# Reading a minibinder's interface with a zinc finger protein

The target is a zinc finger DNA binding protein from Obtectomera, a group of moths and butterflies. Its binding site combines a helix rich in arginine and lysine with neighbouring strands and loops.

Target sequence: MASSCGGCKSNLKYDNCMGCSQCRDTYCLHCLYITESHFISLSQDYKRQWFCPKCQCSKPKKDNSCTPIKSHENVNDNQTKNHSTVTTRSNKQKVKSINTLPLNSNLDVSSLLSEIQQLRLEIGQVRQEIKDQTKAFSKSLEDRLDEYSKIFEAKDSEILSLKSTVDELQQKIAEQEQRSLKNEIELIGMPEEDNENLTHLTLLTAQKVGVELKESDIDEVVRIGPKRANVLATATTVNKPRPIIVKLQRRMKKDELLKAAKVRRNLTTENITSKPPQKLYINERLTKANRNLFRDARLQAQKHGFRFCWVRNGAIYIRKAENTPGFQIHSHTDLELKIMDCKFPNINHANINAK

Starting binder: SRRIAFLYADYDDDGDYIYFFFYFDDDADTGLWFYAEQFEEDGEDYYNVTFFFYYNGEITEESVTLTAAEMDALLDAADALL

Predicted complex (target, then binder):
Amino acid sequence: MASSCGGCKSNLKYDNCMGCSQCRDTYCLHCLYITESHFISLSQDYKRQWFCPKCQCSKPKKDNSCTPIKSHENVNDNQTKNHSTVTTRSNKQKVKSINTLPLNSNLDVSSLLSEIQQLRLEIGQVRQEIKDQTKAFSKSLEDRLDEYSKIFEAKDSEILSLKSTVDELQQKIAEQEQRSLKNEIELIGMPEEDNENLTHLTLLTAQKVGVELKESDIDEVVRIGPKRANVLATATTVNKPRPIIVKLQRRMKKDELLKAAKVRRNLTTENITSKPPQKLYINERLTKANRNLFRDARLQAQKHGFRFCWVRNGAIYIRKAENTPGFQIHSHTDLELKIMDCKFPNINHANINAK
Amino acid sequence: SRRIAFLYADYDDDGDYIYFFFYFDDDADTGLWFYAEQFEEDGEDYYNVTFFFYYNGEITEESVTLTAAEMDALLDAADALL
Repeated sequence: MASSCGGCKSNLKYDNCMGCSQCRDTYCLHCLYITESHFISLSQDYKRQWFCPKCQCSKPKKDNSCTPIKSHENVNDNQTKNHSTVTTRSNKQKVKSINTLPLNSNLDVSSLLSEIQQLRLEIGQVRQEIKDQTKAFSKSLEDRLDEYSKIFEAKDSEILSLKSTVDELQQKIAEQEQRSLKNEIELIGMPEEDNENLTHLTLLTAQKVGVELKESDIDEVVRIGPKRANVLATATTVNKPRPIIVKLQRRMKKDELLKAAKVRRNLTTENITSKPPQKLYINERLTKANRNLFRDARLQAQKHGFRFCWVRNGAIYIRKAENTPGFQIHSHTDLELKIMDCKFPNINHANINAK
Repeated sequence: SRRIAFLYADYDDDGDYIYFFFYFDDDADTGLWFYAEQFEEDGEDYYNVTFFFYYNGEITEESVTLTAAEMDALLDAADALL
């Protein structure tokens, strides 16, 4: 199929063009302000990795050095080479005076030879002027292209540096978001009641796991999400209480509660509510991203026989067995790599006391 | 350290419950664990459960859909192993 330029919509069947590596649209060199000679000088790797202006503006920051297309506003190109050819017409005046001589004999021939010789000199001067102007123009163009090339390389380097900085800042923001949850826990499985006192339920839960908790230790207690008041699930088996978020004043109390809950097995809502007892769980509060990562880490641990997967202070850890090293998991990619490392031991792996 | 057992609950973005259970007997080199995801169909709760059976270094898996009552029984059985 014939392609059309993404900028001007003209047919590109026979012309050199640039293809975007992301959207696969093609653009004519005219729309990109690229000469054919410059296009030929571009490396194949650059052409294959090129991104069009639309994709460049819309891309996530990880991907790419693309040259800006619209940097021509700053070019100064009035080197006045346009004047040289015009002065050649002034030299024609000598031709006008020749035609009036009538007659023959040696005078006619001598005059004609003189005019021919003068024309040869004028033609030679014009040829030399054209050659000089062409050389000067080529030199000026080469110098300008070299200047643009250096500017583009500097801008590409700056873009890559800025992309790296943005990625680092985004990671730092994600870490700060998780750190802002450092005093929070979740209670999962607490039945919902009209007019419930969440602070009271939290205090009873702490008492049940053997932790002394005072109302003054609690900053805020809420249920997550919209109330399912009219879930229409009046069936006896549809009962998934919304998690309760408890924000504590001190991280020490959070750590105490999480430790006690880990030791206390079979924690239920017995003697906490008047509804039938059900299993109650106390978790560390995670950001959405870390919750999803932790869920995936637990699933991968099950699929590959890892015995331990836990969270501590917002950090996710996995370990194969008691006498093996544990690993912190920072991303889904990191999780995959750590699973592979345990299947394919490193050649330089030191396994002495790796607990 | 002769056996390891835990039962863990979580929830997804829609508020549906997720359960993880792990049981491992180090002396027998055997284990049983599962992963369960709640979903709703026609106003009733169901659970997609994947079981993992471990024996002498091999893990096999089997998936089944349970009703809410069957899931409650599974959780009770898991609690008994803790």

Every structure and outcome here comes from prediction, with nothing measured. Each variant is built on the best design so far, called the template, and compared with it. The binder has 82 residues, so any three-digit residue number belongs to the target.

## The helix face and Lys279

Q: What does Phe20His + Asp45Met do?

A: Predicted affinity is about unchanged, and the template stays. On the binder's second strand, Phe20 rests against target Arg295, Arg298, Leu299 and Gln302, whereas the smaller histidine keeps only Arg298. On the fourth strand, Asp45 only grazes the target, while methionine lies against Thr236, Asn239 and Lys240. Loss and gain may cancel.

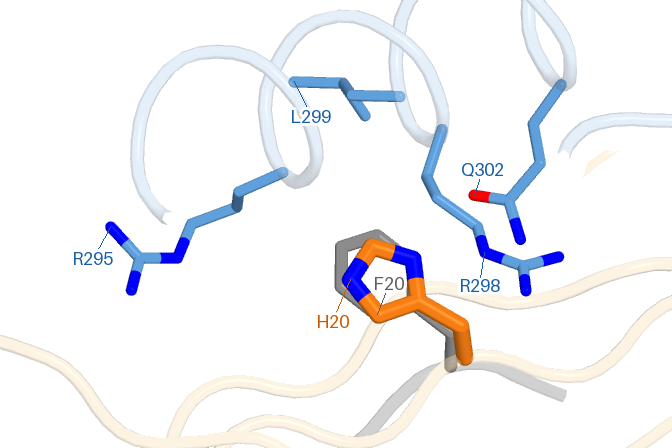
Phe20His beside Arg295, Arg298, Leu299 and Gln302, with the old side chain gray, the new one orange and target residues blue. Here and below, any dashes link polar atoms that lie close in one sampled model; the description keeps to bonds found in a majority of the models.

Q: How does Gly43Leu + Asp79Trp fare?

A: The modelled interface deteriorates sharply, and the variant is dropped. It has no reliable placement on the target. Loop residue Gly43 has no steady contact in the template, but Asp79, on the binder's helix, forms a salt bridge with target Lys279. Losing that charge may matter, as may restricting a flexible glycine.

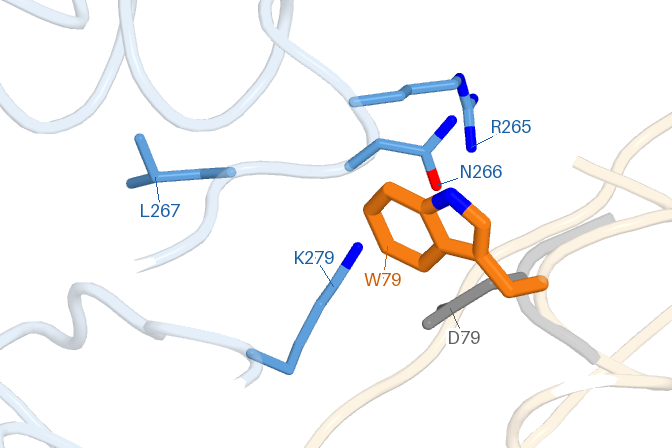
Asp79Trp, overlaid on the template's pose, near target Arg265, Asn266 and Lys279.

## The first strand, its loop and the rim

Q: What follows from Asp13Thr + Leu82Glu?

A: Predicted affinity decreases greatly, so neither edit is kept. The template's Asp13 pairs with target Lys288 from a loop, and its terminal Leu82 leans on Arg265. Neutral threonine cannot make that salt bridge, a possible cause, but the variant's position is too uncertain to show new contacts.

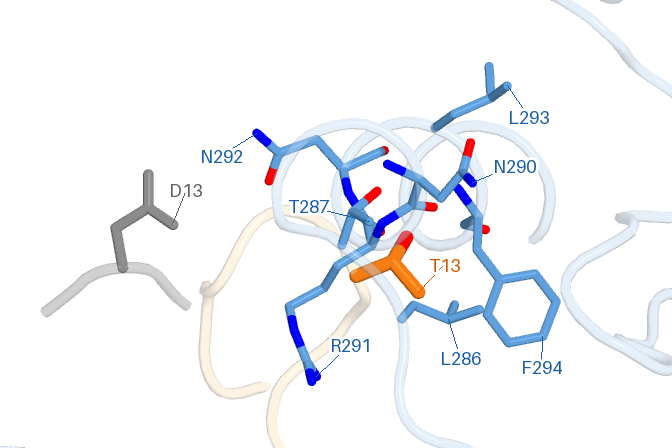
Asp13Thr, overlaid on the template's pose, near target Thr287, Asn290 and Arg291.

Q: And Ala9Ile + Asp13Gly?

A: This pair is expected to reduce affinity severely and is discarded. No convincing pose emerges. In the template's first strand, Ala9 sits against target Tyr281 and makes a backbone hydrogen bond to Asn283. Isoleucine could crowd that close approach, while glycine removes the charge facing Lys288.

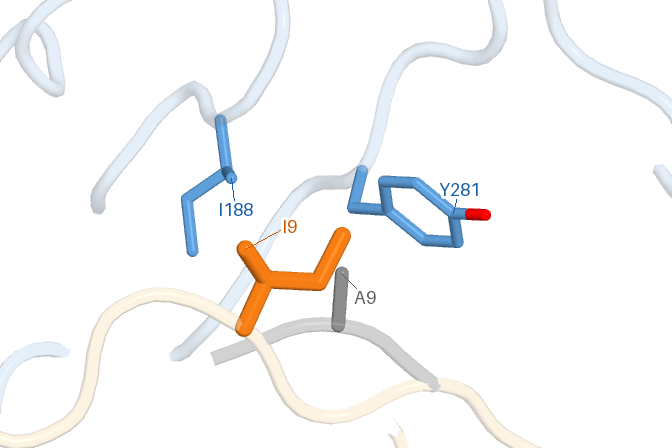
Ala9Ile, overlaid on the template's pose, with target Ile188 and Tyr281.

Q: What happens with Ile59Val + Glu62Tyr?

A: The modelled interface deteriorates, and the template stands. Both edits lie on the fifth strand. Ile59 touches target His304, but the shorter valine only brushes Ile347 and Asn348. Position 62 has no stable contact either way, so contacts cannot explain its role.

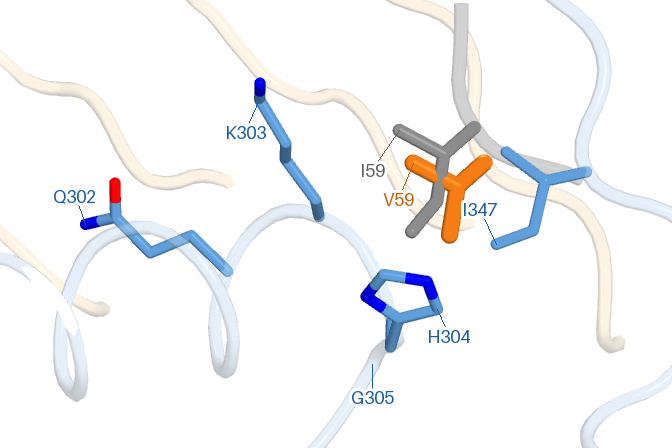
Ile59Val near target Lys303, His304 and Ile347.

Q: Where does Ala9Met + Asp13Gln lead?

A: Predicted affinity decreases steeply, and both edits are left behind. The binder cannot be placed with confidence. Methionine may be too large beside target Tyr281, and glutamine offers Lys288 no negative charge. All three replacements of Asp13 remove its acid, which suggests the salt bridge matters, although each comes with another edit.

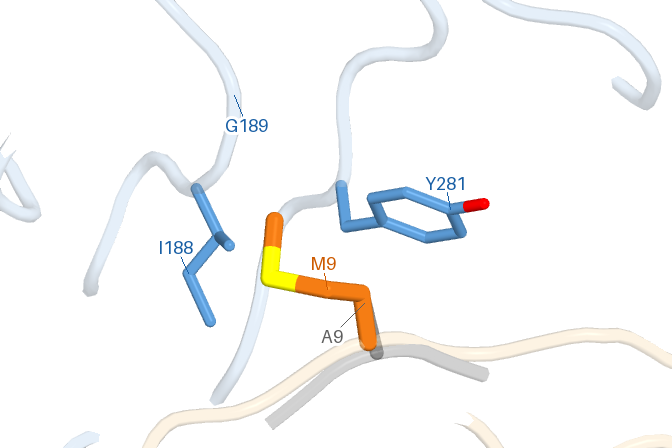
Ala9Met, overlaid on the template's pose, with target Ile188, Gly189 and Tyr281.

Q: What about Leu7Val + Asp14Phe?

A: The modelled interface deteriorates badly, so the template remains. Its Leu7 lies against target Tyr281, and its Asp14 skims Arg228. Valine has less reach, and phenylalanine puts a greasy ring into an acidic loop. Either could hurt, but there is no trustworthy new pose to inspect.

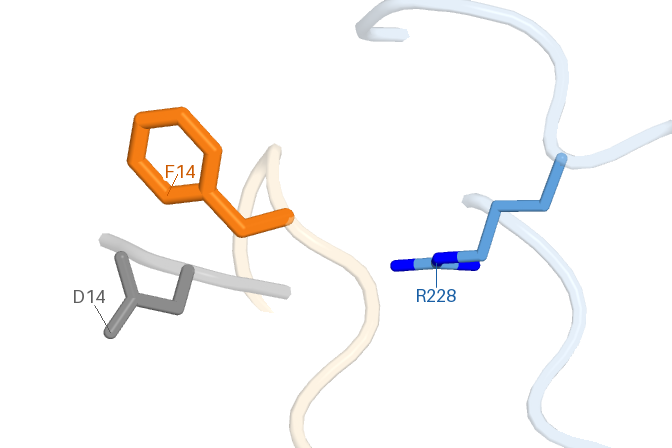
Asp14Phe, overlaid on the template's pose, beside target Arg228.

## Arg298 and the Ile188 patch

Q: How does Phe6Asp + Phe34Trp compare?

A: Predicted affinity increases, and this variant becomes the template. On the first strand, Phe6 hardly reaches target Arg298 and Arg307, whereas aspartate forms a salt bridge with Arg298. Position 34, on the third strand, keeps its backbone hydrogen bond to Gln302. Elsewhere, binder Tyr11 gains a backbone hydrogen bond to Arg291, and Ile59 leaves His304. The new charge pair is a plausible explanation, though the edits are not tested separately.

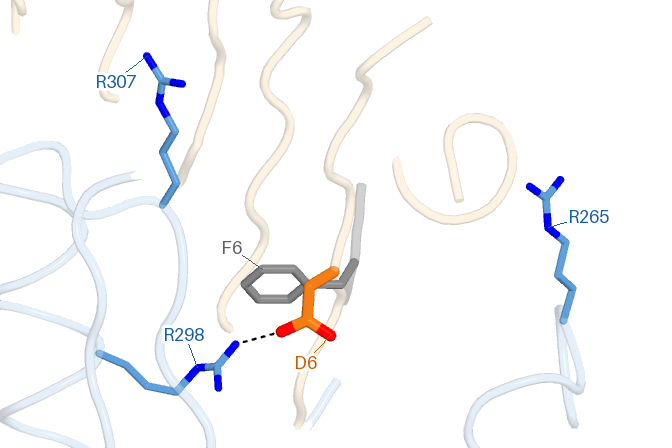
Phe6Asp with target Arg265, Arg298 and Arg307.

Q: What does Tyr17Trp + Leu75Tyr bring?

A: It is expected to reduce affinity greatly and is set aside. Tyr17, on the second strand, covers target Ile188 and hydrogen bonds to the backbone of Gly189 and Pro241. Tryptophan stays on Ile188 but loses both bonds. From the binder's helix, Tyr75 keeps leucine's contact with Lys279 and adds a hydrogen bond to Tyr281. Both new rings press on Tyr281 while binder Leu7 loses it, suggesting that their bulk disturbs the first strand.

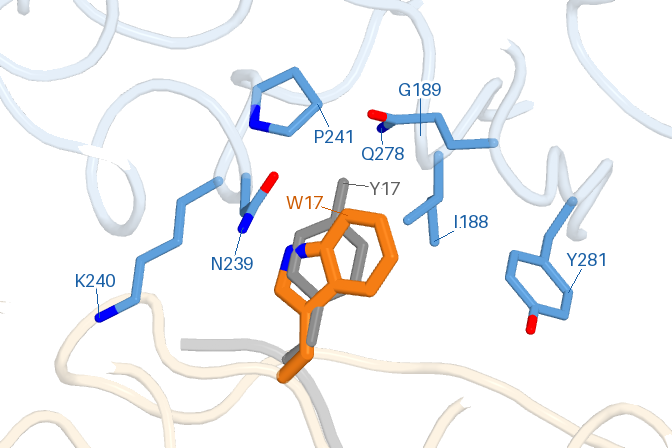
Tyr17Trp among target Ile188, Gly189, Pro241 and Tyr281.

Q: What is the effect of Arg2Val + Tyr11Ile?

A: Predicted affinity decreases sharply, and the template holds. No dependable pose is found. Arg2, near the binder's start, normally pairs with target Glu322. Tyr11 nestles against Glu186, Ile188, Pro243 and Arg291 and hydrogen bonds to Glu186. The new hydrocarbon side chains can supply neither polar interaction, which may explain the drop.

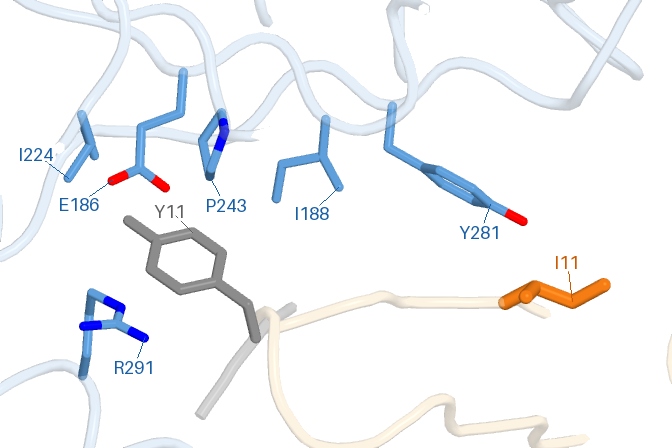
Tyr11Ile, overlaid on the template's pose, among target Glu186, Ile188, Pro243 and Arg291.

## Along the second strand

Q: How does Asp16Tyr + Asp79Glu turn out?

A: The modelled interface deteriorates markedly, and neither edit carries forward. Tyr16 touches target Lys240 without aspartate's salt bridge. Glu79 stays against Asn266 but loses the bridge to Lys279, despite keeping its charge. The binder shifts and Tyr11 leaves Glu186. New salt bridges from binder Asp12 and Asp14 apparently do not compensate.

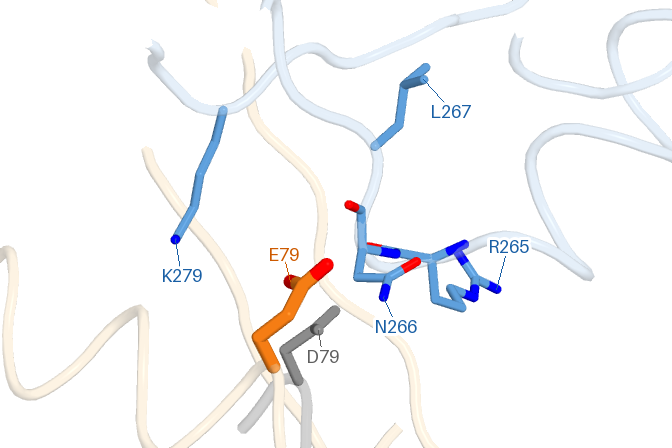
Asp79Glu near target Arg265, Asn266 and Lys279.

Q: And Phe20Lys + Asp45Trp?

A: A large decrease in predicted affinity leaves the template in place. The binder adopts a different pose, in which Lys20 has none of phenylalanine's helix contacts. Trp45 settles on target Ile224, Gly225 and Pro226, whereas aspartate only skims Thr237 and Asn239. Repulsion between lysine and target Arg295 and Arg298 may contribute.

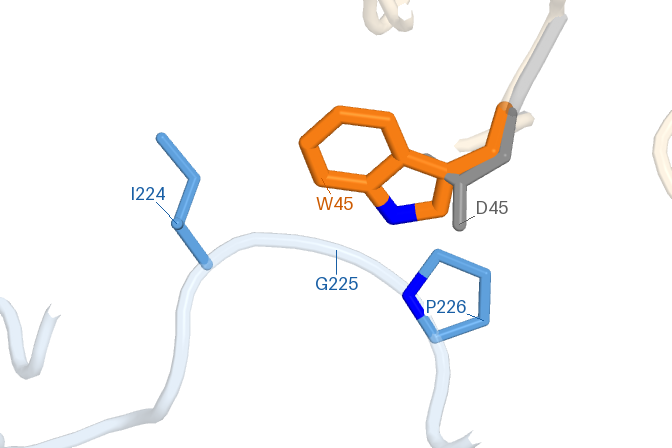
Asp45Trp beside target Ile224, Gly225 and Pro226, with the old binder overlaid on the new pose.

Q: What comes of Phe22Thr + Asp26Asn?

A: The pair is expected to enhance affinity and joins the template. Position 22 makes only glancing contact as either residue, so its ring seems dispensable. In the following loop, Asp26's salt bridge with target Arg307 gives way to hydrogen bonds from asparagine to Arg307 and Glu322. An amide both accepts and donates hydrogen bonds, which may suit a spot between opposite charges.

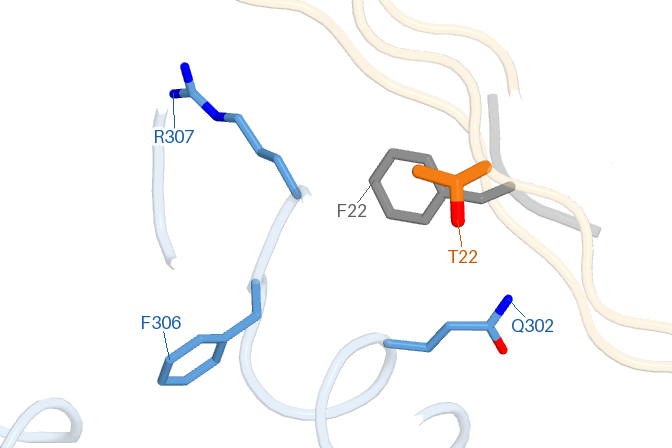
Phe22Thr near target Gln302, Phe306 and Arg307.

Q: How does Tyr11Ala + Phe20Tyr perform?

A: Predicted affinity decreases, and the variant is not retained. Alanine scarcely reaches the patch that Tyr11 fills and loses the hydrogen bond to target Glu186. Tyr20 preserves phenylalanine's helix contacts and adds a hydrogen bond to the backbone of Arg295. That makes position 11 the likelier cause.

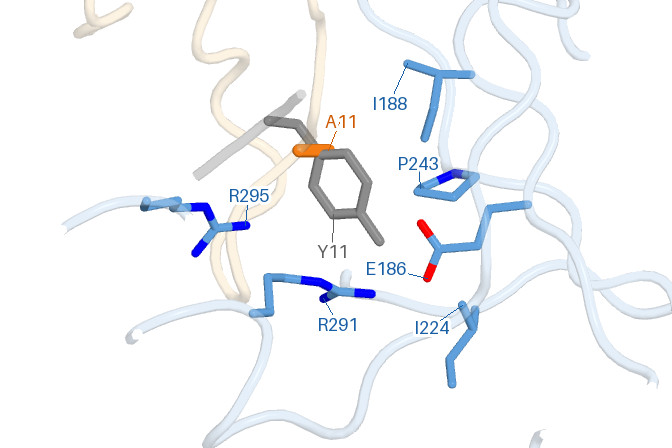
Tyr11Ala among target Glu186, Ile188, Pro243 and Arg291.

## Around Gln302 and Arg265

Q: What does Trp33Ser + Leu82Ser change?

A: The modelled interface improves, and both edits are kept. On the third strand, Trp33 touches target Gln302 and Gly305 and hydrogen bonds to the Gln302 backbone. Serine keeps only the packing against Gln302, while binder Tyr54 now bonds to that backbone, perhaps using the freed space. At the chain's end, Leu82's backbone hydrogen bond to Arg265 becomes a packing contact from serine. Neither edit can be credited alone.

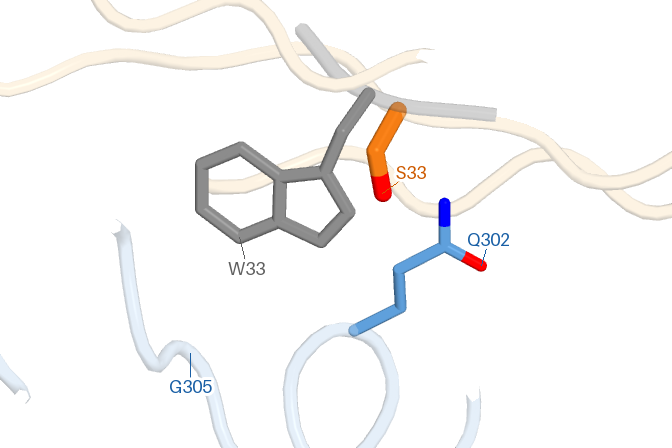
Trp33Ser beside target Gln302 and Gly305.

## The whole interface

The best design carries Phe6Asp + Phe22Thr + Asp26Asn + Trp33Ser + Phe34Trp + Leu82Ser. Together, these edits are expected to enhance affinity greatly over the start.

Final binder: SRRIADLYADYDDDGDYIYFFTYFDNDADTGLSWYAEQFEEDGEDYYNVTFFFYYNGEITEESVTLTAAEMDALLDAADALS

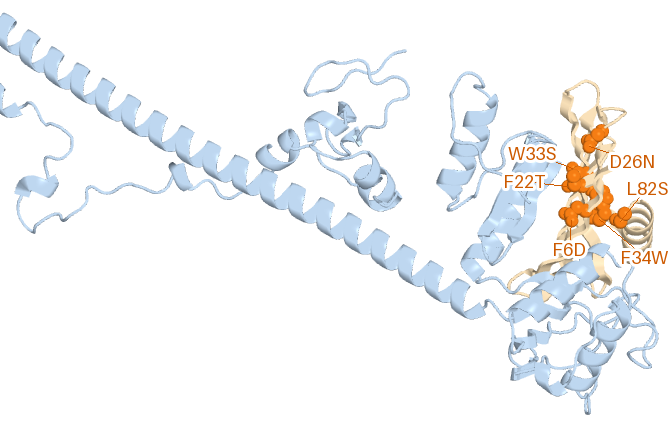
The final complex, with the target pale blue, the binder pale orange and side chains that differ from the start as orange spheres.

The predictions favor acidic side chains facing the target's positive charges: Asp6 at Arg298, Asp13 at Lys288, Asp16 at Lys240 and Asp79 at Lys279. Near Arg307 and Glu322, a neutral amide appears to suit position 26. They also favor aromatic anchors, with Tyr11 and Tyr17 over Ile188 and an uncharged ring at position 20 against the helix. Small residues fit at positions 9, 22, 33 and 82.

Because every variant pairs two edits, these preferences remain inferences. The predictions argue against removing the loop's acids, adding bulk around target Tyr281, replacing either anchoring tyrosine, or pointing a lysine at the helix's arginines.